# A minibinder against a Pontibacter DUF4168 protein

Our starting design is a 72-residue minibinder that lays its fourth helix across a helical face of the target, a DUF4168 domain-containing protein from Pontibacter. The structures are all computed, and every verdict on binding comes from a prediction, never a measurement.

Target sequence: MVLLKKGTIAAAFVVASMFAGQAAFAQDTEAPITKEQLEAVEFSDDELSKFIKANTAAVELEKQGREAVVTTIEGTGLTVDRFNELAQANRDKKLDEVAKDDEKKAFGDAVRGVLKLRPENKQKVEKAITDQGLTLEQYNKIHAAFQKDKAVQAKVQLLLQEK

Starting binder: MDYKKMSREELIALFKSEKFKFNPDEIAEILKSVFGPDNGKEILDFLKEAYGKEDGKIMFAEVMTSPAFFNQ

Computed backbone of the complex, before any changes:
Amino acid sequence: MVLLKKGTIAAAFVVASMFAGQAAFAQDTEAPITKEQLEAVEFSDDELSKFIKANTAAVELEKQGREAVVTTIEGTGLTVDRFNELAQANRDKKLDEVAKDDEKKAFGDAVRGVLKLRPENKQKVEKAITDQGLTLEQYNKIHAAFQKDKAVQAKVQLLLQEK
Amino acid sequence: MDYKKMSREELIALFKSEKFKFNPDEIAEILKSVFGPDNGKEILDFLKEAYGKEDGKIMFAEVMTSPAFFNQ
Repeated sequence: MVLLKKGTIAAAFVVASMFAGQAAFAQDTEAPITKEQLEAVEFSDDELSKFIKANTAAVELEKQGREAVVTTIEGTGLTVDRFNELAQANRDKKLDEVAKDDEKKAFGDAVRGVLKLRPENKQKVEKAITDQGLTLEQYNKIHAAFQKDKAVQAKVQLLLQEK
Repeated sequence: MDYKKMSREELIALFKSEKFKFNPDEIAEILKSVFGPDNGKEILDFLKEAYGKEDGKIMFAEVMTSPAFFNQ
């Protein structure tokens, strides 16, 4: 059930792993991927090129989303570290004991701001994917294949080298 | 996948390799099931180890405001 929302997670965490890992793609003992295996990849060059562009845009938006969370919290006067302390205290039902009166107000404002950002950040990432001409389902399918299929990995690497 | 049966090392490796599959709400549900609702310090340490110190504490802020952890 929870995994049915995979369209929203694909862009937030994928990009650093994909580009760093793909550049170092090597198999110590396996035979090289053959030309026939590359041609049998179930995704077209066009689909993979759209995936690469979508994922690149999504990284930048994920970075911006992270900066927006920090800016929102710090805009209330709290550091992220203090916000996290107050969040734990709130979970422990000790917010009144741990927070000063002005900090309780700042914490409430920060929580409301973070909650507002979450759907906005998700929507920006999803739009960046669909703007490249992929559905979220297509993007997630290609992404999942890239993580486990050596031929897909090799094909993406070739496409990156051509451009 | 039964995350409660995974070792800490296995779960760290999963989060590092599969982090693209999880949004903050899903991360919160997984971490609540593994660590329980009252283990914020261990959750924060886990997130810092999986995502790095700065990204981990930002993710923790989002986790602690998720439905799994936030009582509003």

Along that helix, the binder's Ile58, Ala61 and Thr65 meet a greasy patch that includes the target's Val69, Val70, Phe83 and Val111, while its Phe60 rests on Asn84 and Gln88. Around them, the binder's Asp25, Asp38, Asp55 and Lys57 form salt bridges with the target's Arg118, Arg91, Arg66 and Asp81, respectively.

Each round mutates the binder and is judged against the parent, the best design so far.

## Helix 4 and the neighboring loops

We begin with phenylalanine 22 to aspartate and phenylalanine 60 to arginine, which together are predicted to destabilize the complex. Position 22, previously without a steady contact, now puts a negative charge beside the target's Glu62. Arg60 keeps the target's Asn84 but trades packing on Gln88 for a hydrogen bond. Either repulsion or lost packing could be responsible.

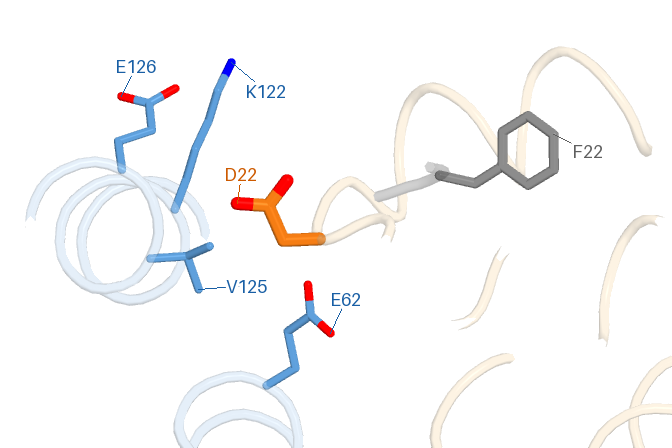
Phenylalanine 22 to aspartate near the target's Glu62, with the old binder laid onto the new pose; the old side chain is gray, the new one orange and the target blue. Only one of the repeated predictions is pictured each time, with dashes for its possible hydrogen bonds; the text follows the consensus of the predictions, so the two can differ.

Next come phenylalanine 60 to leucine and asparagine 71 to tyrosine, and the predicted destabilization is large. Leu60 reaches the target's Asn84 but not Gln88, and the binder adopts a different pose. Position 71 only grazes the target before and after, so the missing ring is the likelier cause.

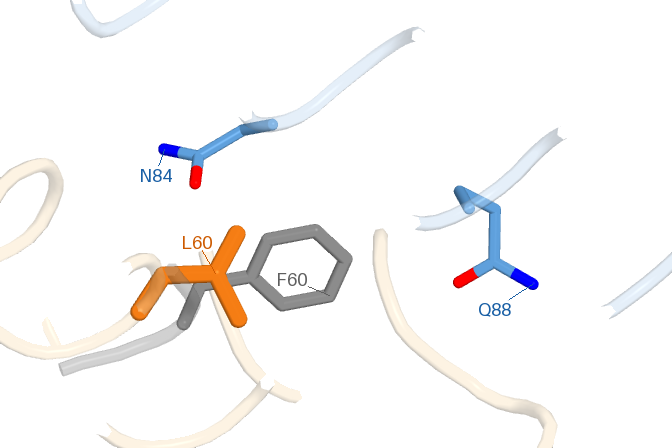
Phenylalanine 60 to leucine, with the target's Asn84 and Gln88.

Lysine 19 to arginine, with glutamate 62 to phenylalanine, is also predicted to destabilize the complex. Arg19 merely brushes the target's Met18, where lysine had no steady partner. Phe62 keeps the backbone hydrogen bond to the target's Arg118 and adds Val69, but the binder's Thr65 slips off Val111. Perhaps the bulky ring unsettles the helix's seating.

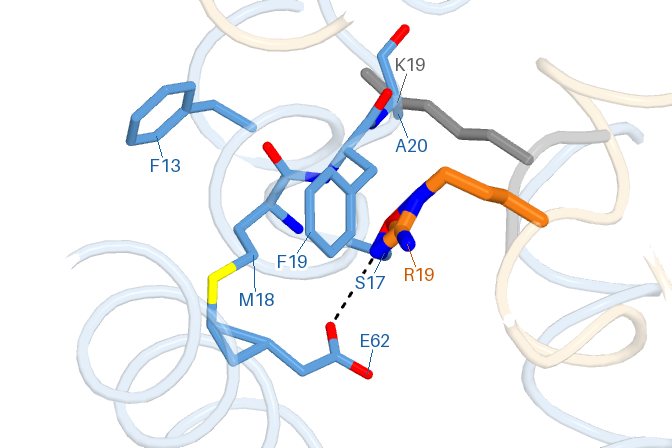
Lysine 19 to arginine, near the target's Ser17, Met18 and Glu62.

Now take lysine 57 to leucine and phenylalanine 69 to aspartate: the model predicts a sharp destabilization. Leucine cannot keep the salt bridge to the target's Asp81. Asp69 turns a glancing contact with the target's Arg91 into a salt bridge, but the binder's Asp38 loses its own to that arginine. One charge pair is relocated and another lost, a plausible cost.

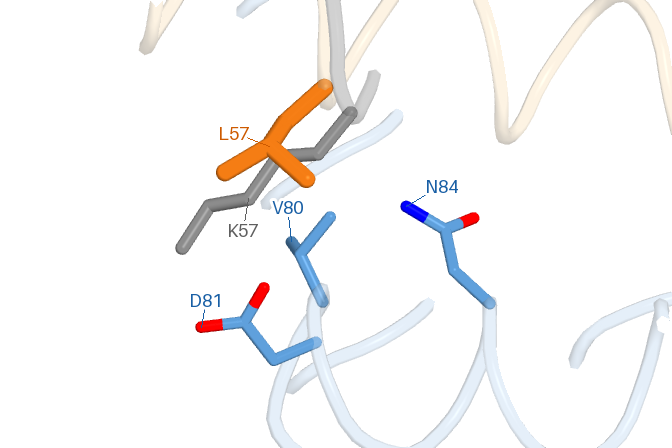
Lysine 57 to leucine, with the target's Val80, Asp81 and Asn84.

Isoleucine 58 to valine and glutamate 62 to glutamine are predicted to stabilize the complex, and both pass into the new parent. Valine covers the same target residues, Arg66, Val69 and Val70, with one carbon fewer. Gln62 keeps the backbone bond to the target's Arg118 and gains Val69. A neutral side chain may suit this greasy edge better, though we cannot divide the credit.

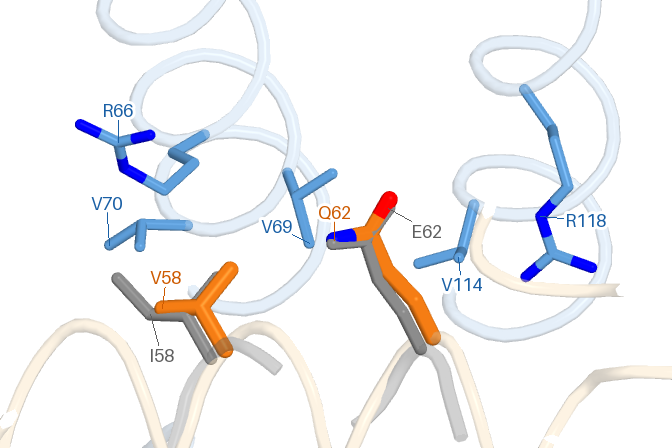
Isoleucine 58 to valine and glutamate 62 to glutamine, with the target's Arg66, Val69, Val70 and Arg118.

With alanine 61 to tyrosine and serine 66 to glutamate, predicted stability collapses. The model cannot place the binder reliably, so we have no new contacts to read. In the parent, Ser66 hardly meets the target, whereas Ala61 sits against its Phe83, probably with no room for a ring.

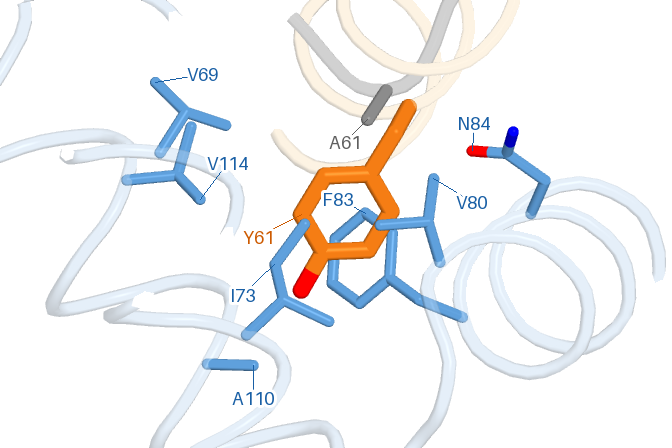
Alanine 61 to tyrosine, laid onto the parent's pose, with the target's Ile73, Val80, Phe83 and Asn84.

Proline 37 to alanine plus alanine 61 to leucine is likewise predicted to destabilize the complex severely. Again no trustworthy pose emerges. Pro37 had bonded to the target's Arg91 through its backbone, which alanine could also offer. Both enlargements of position 61 therefore point toward crowding, although neither comes alone.

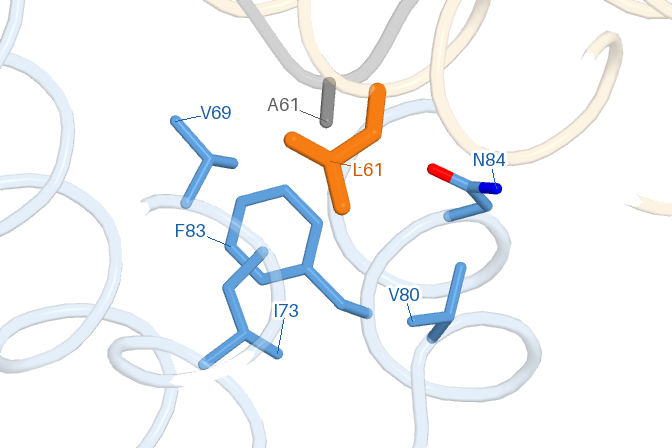
Alanine 61 to leucine, with the target's Val69, Ile73, Phe83 and Asn84.

## The charged rim and the helix beside it

Serine 17 to threonine and glutamine 62 to arginine leave predicted stability about where it was, so the parent stays. Thr17 packs on the target's Gln147, replacing a backbone hydrogen bond. Arg62 adds a salt bridge to the target's Glu62, while the binder's Ala61 loses a backbone bond to Asn84. Gains and losses may simply cancel.

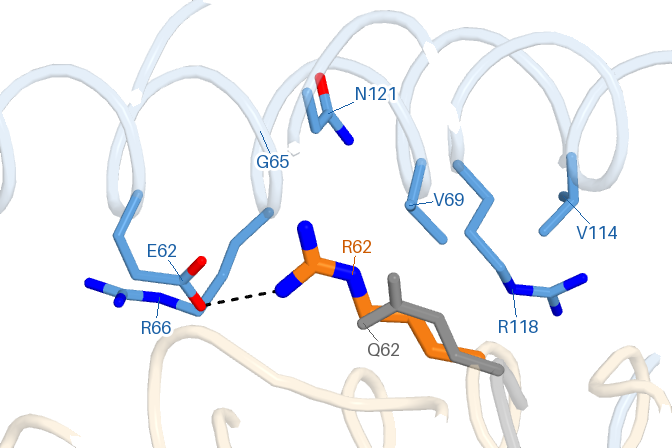
Glutamine 62 to arginine, with the target's Glu62, Val69 and Arg118.

Proline 37 to threonine, alongside glutamine 72 to histidine, is predicted to be roughly neutral. Threonine keeps the backbone bond to the target's Arg91 and adds packing and another hydrogen bond. Position 72 loses only a faint touch on the target's Lys93. The shifted pose sheds contacts elsewhere, possibly offsetting the gain, and neither mutation is kept.

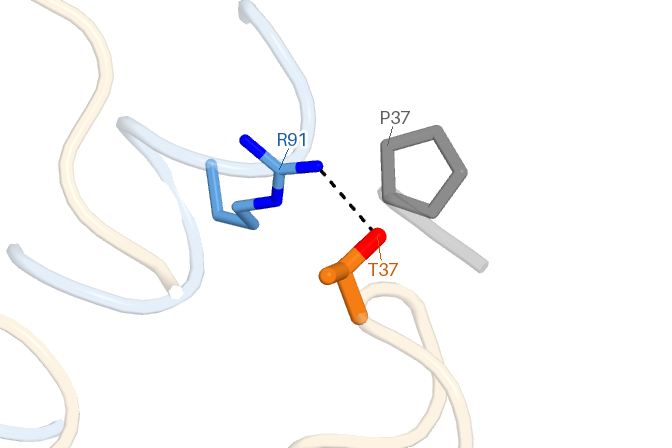
Proline 37 to threonine, beside the target's Arg91.

Then we have proline 37 to arginine and aspartate 55 to glycine, with little predicted change and no new parent. Arg37 retains the backbone bond despite bringing a like charge near the target's Arg91. Glycine gives up both packing and the salt bridge with the target's Arg66. The contacts don't explain this tolerance, but that bridge appears dispensable.

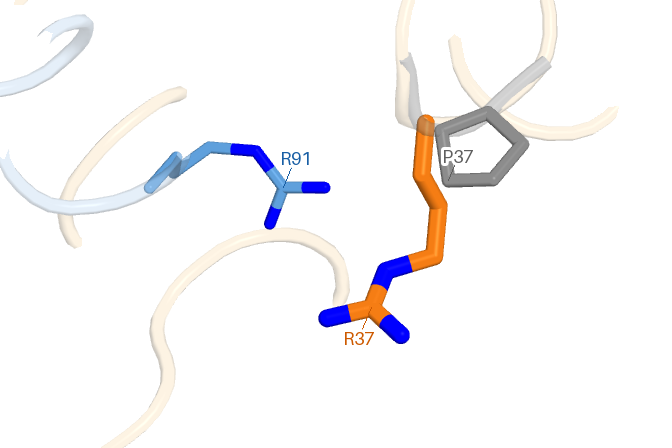
Proline 37 to arginine beside the target's Arg91, with the old binder laid onto the new pose.

Aspartate 55 to glutamate with phenylalanine 60 to valine is predicted to destabilize the complex strongly. Glu55 preserves the salt bridge to the target's Arg66, though not the packing. Val60, like leucine earlier, holds the target's Asn84 and loses Gln88. Since position 55 tolerated glycine, suspicion falls on losing the flat ring that spans these two amides.

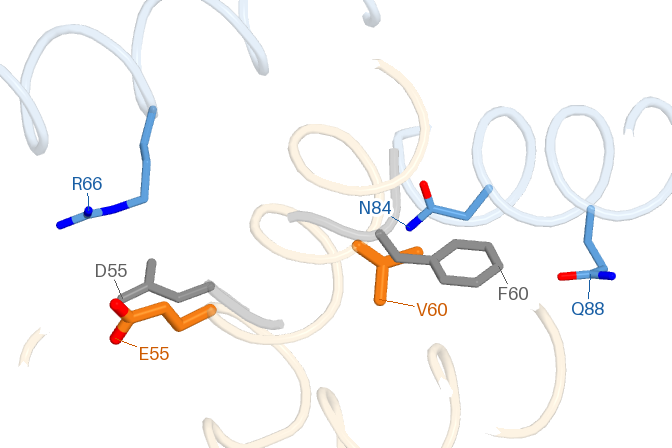
Aspartate 55 to glutamate and phenylalanine 60 to valine, with the target's Arg66, Asn84 and Gln88.

For valine 58 to leucine and phenylalanine 70 to aspartate, the prediction is again a large destabilization. Leu58 keeps the target's Val70 but leaves Arg66 and Val69 for Val80. Asp70 abandons the target's Val111 and only skims Arg91. Both mutations disturb hydrophobic packing, and either could account for the result.

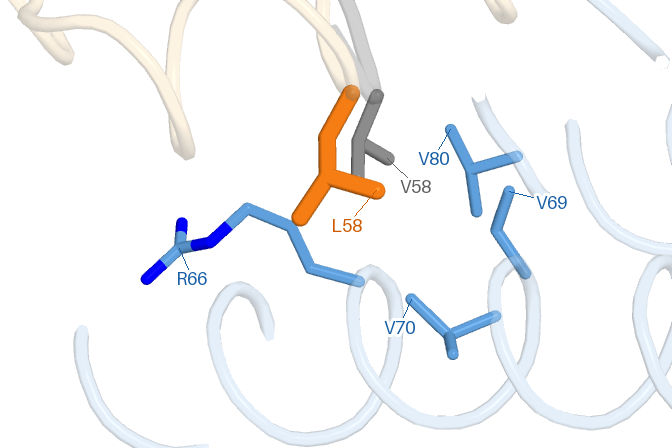
Valine 58 to leucine, with the target's Arg66, Val69, Val70 and Val80.

## The loop after helix 1, together with helix 4

Lysine 19 to phenylalanine and lysine 21 to leucine are predicted to stabilize the complex, and this design becomes the parent. Neither lysine had a steady contact, and Leu21 still has none. Phe19, however, nestles among the target's Ile52, Asn55, Phe146 and Val156, with a backbone hydrogen bond to Asn55. As the pose shifts, the binder's Phe20 gains Phe146 and Gln147, and its Glu18 pairs with Lys63, while its Asp55 leaves Arg66. Burying a ring in this second hydrophobic site probably drives the gain.

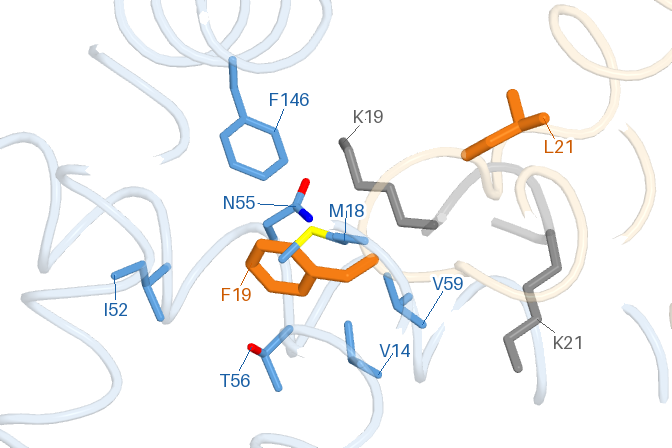
Lysine 19 to phenylalanine and lysine 21 to leucine, with the target's Ile52, Asn55 and Phe146 and the old binder laid onto the new pose.

Phenylalanine 19 to serine, paired with glutamine 62 to leucine, is predicted to destabilize the complex. Small, polar Ser19 leaves the pocket and touches the target's Met18 instead. Leu62 keeps the target's Val69 and exchanges packing on Arg66 for a backbone bond to Arg118. The vacated pocket looks like the greater loss.

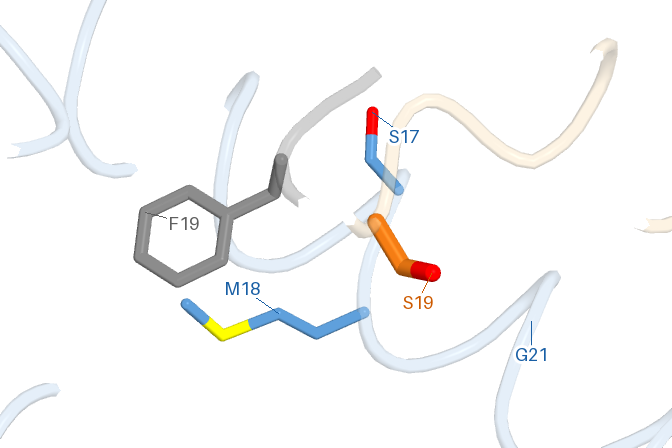
Phenylalanine 19 to serine near the target's Ser17, Met18 and Gly21, with the old binder laid onto the new pose.

Valine 58 to tyrosine and threonine 65 to glutamate bring a drastic predicted destabilization. No dependable pose remains. In the parent, Val58 fits against the target's Arg66, Val69 and Val70, and Thr65 against Phe83 and Val114. Tyrosine may be too big for the first site, and a charge costly to bury in the second.

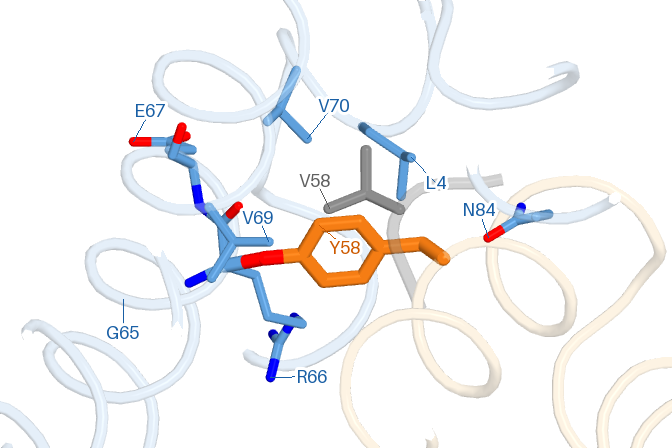
Valine 58 to tyrosine, with the target's Arg66, Val69 and Val70.

Phenylalanine 19 to leucine with valine 58 to isoleucine is predicted to destabilize the complex. Isoleucine, the original residue, meets the same partners as valine. Leu19 keeps the target's Phe146 and the backbone bond to Asn55 but no longer reaches Ile52 or Val156. This suggests that the pocket needs size and shape as well as a greasy side chain.

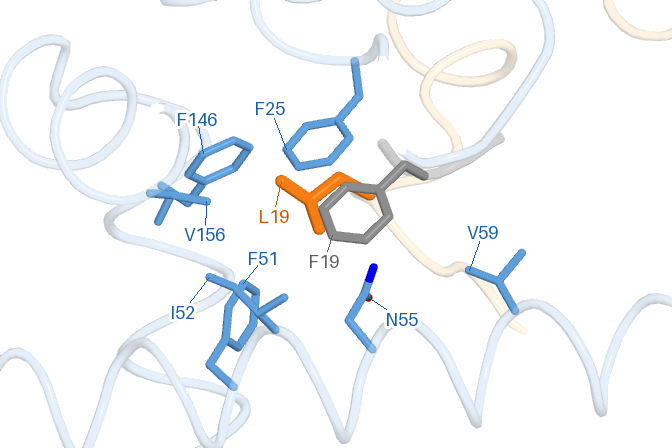
Phenylalanine 19 to leucine, with the target's Ile52, Asn55, Phe146 and Val156.

Glutamate 18 to isoleucine and phenylalanine 19 to valine also yield a complex predicted to be less stable. Neither new residue holds a steady contact. Position 18 forfeits salt bridges to the target's Lys63 and Arg66, and valine seems too short for the pocket. Both losses may contribute.

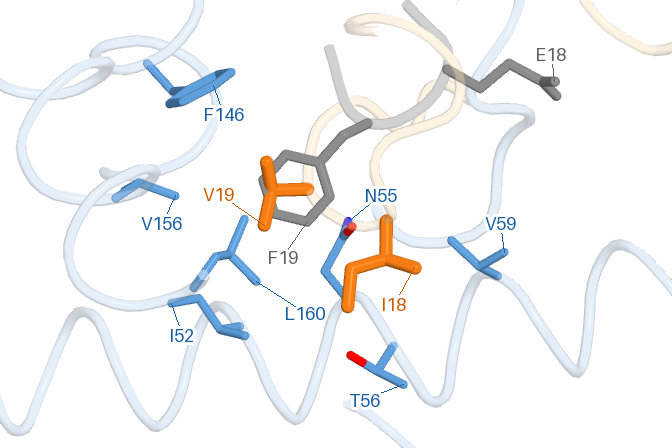
Glutamate 18 to isoleucine and phenylalanine 19 to valine, with the target's Ile52, Asn55, Phe146 and Val156.

## What the target asks of a binder

The best design carries four mutations: lysine 19 to phenylalanine, lysine 21 to leucine, isoleucine 58 to valine and glutamate 62 to glutamine. Its interface is modelled confidently, and its complex is predicted to be far more stable than the starting one.

Final binder: MDYKKMSREELIALFKSEFFLFNPDEIAEILKSVFGPDNGKEILDFLKEAYGKEDGKVMFAQVMTSPAFFNQ

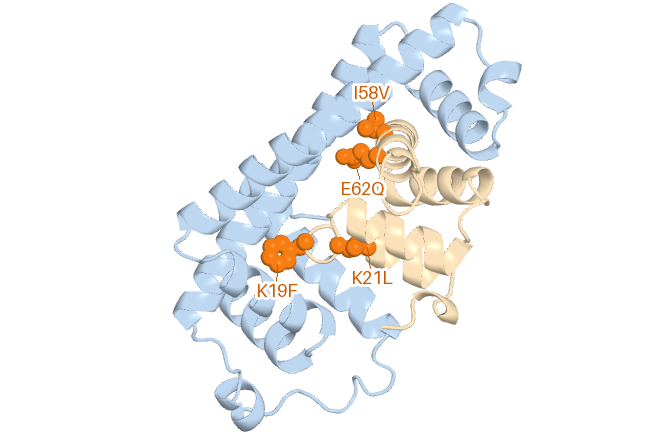
The final complex, with the target pale blue, the binder pale orange and side chains that differ from the start as orange spheres.

The predictions favor a binder that occupies two hydrophobic sites, though paired mutations make each preference an inference. At the pocket lined by the target's Ile52, Phe146 and Val156, they favor phenylalanine at binder position 19, flanked by Phe20 and by Glu18 facing the target's Lys63 and Arg66.

Along helix 4, they favor compact residues, Val58, Ala61 and Thr65, against the target's Val69, Val70 and Phe83. The binder's Phe60 spans the target's Asn84 and Gln88, its Phe70 covers Val111, and position 62 accepts glutamine or arginine. At the rim, they favor keeping the binder's Lys57 opposite Asp81 and its Asp38 opposite Arg91, while positions 37 and 55 look forgiving.

The predictions argue against bulk at binder positions 58 and 61, smaller side chains at 19 and 60, and negative charges at 22, 65 and 70.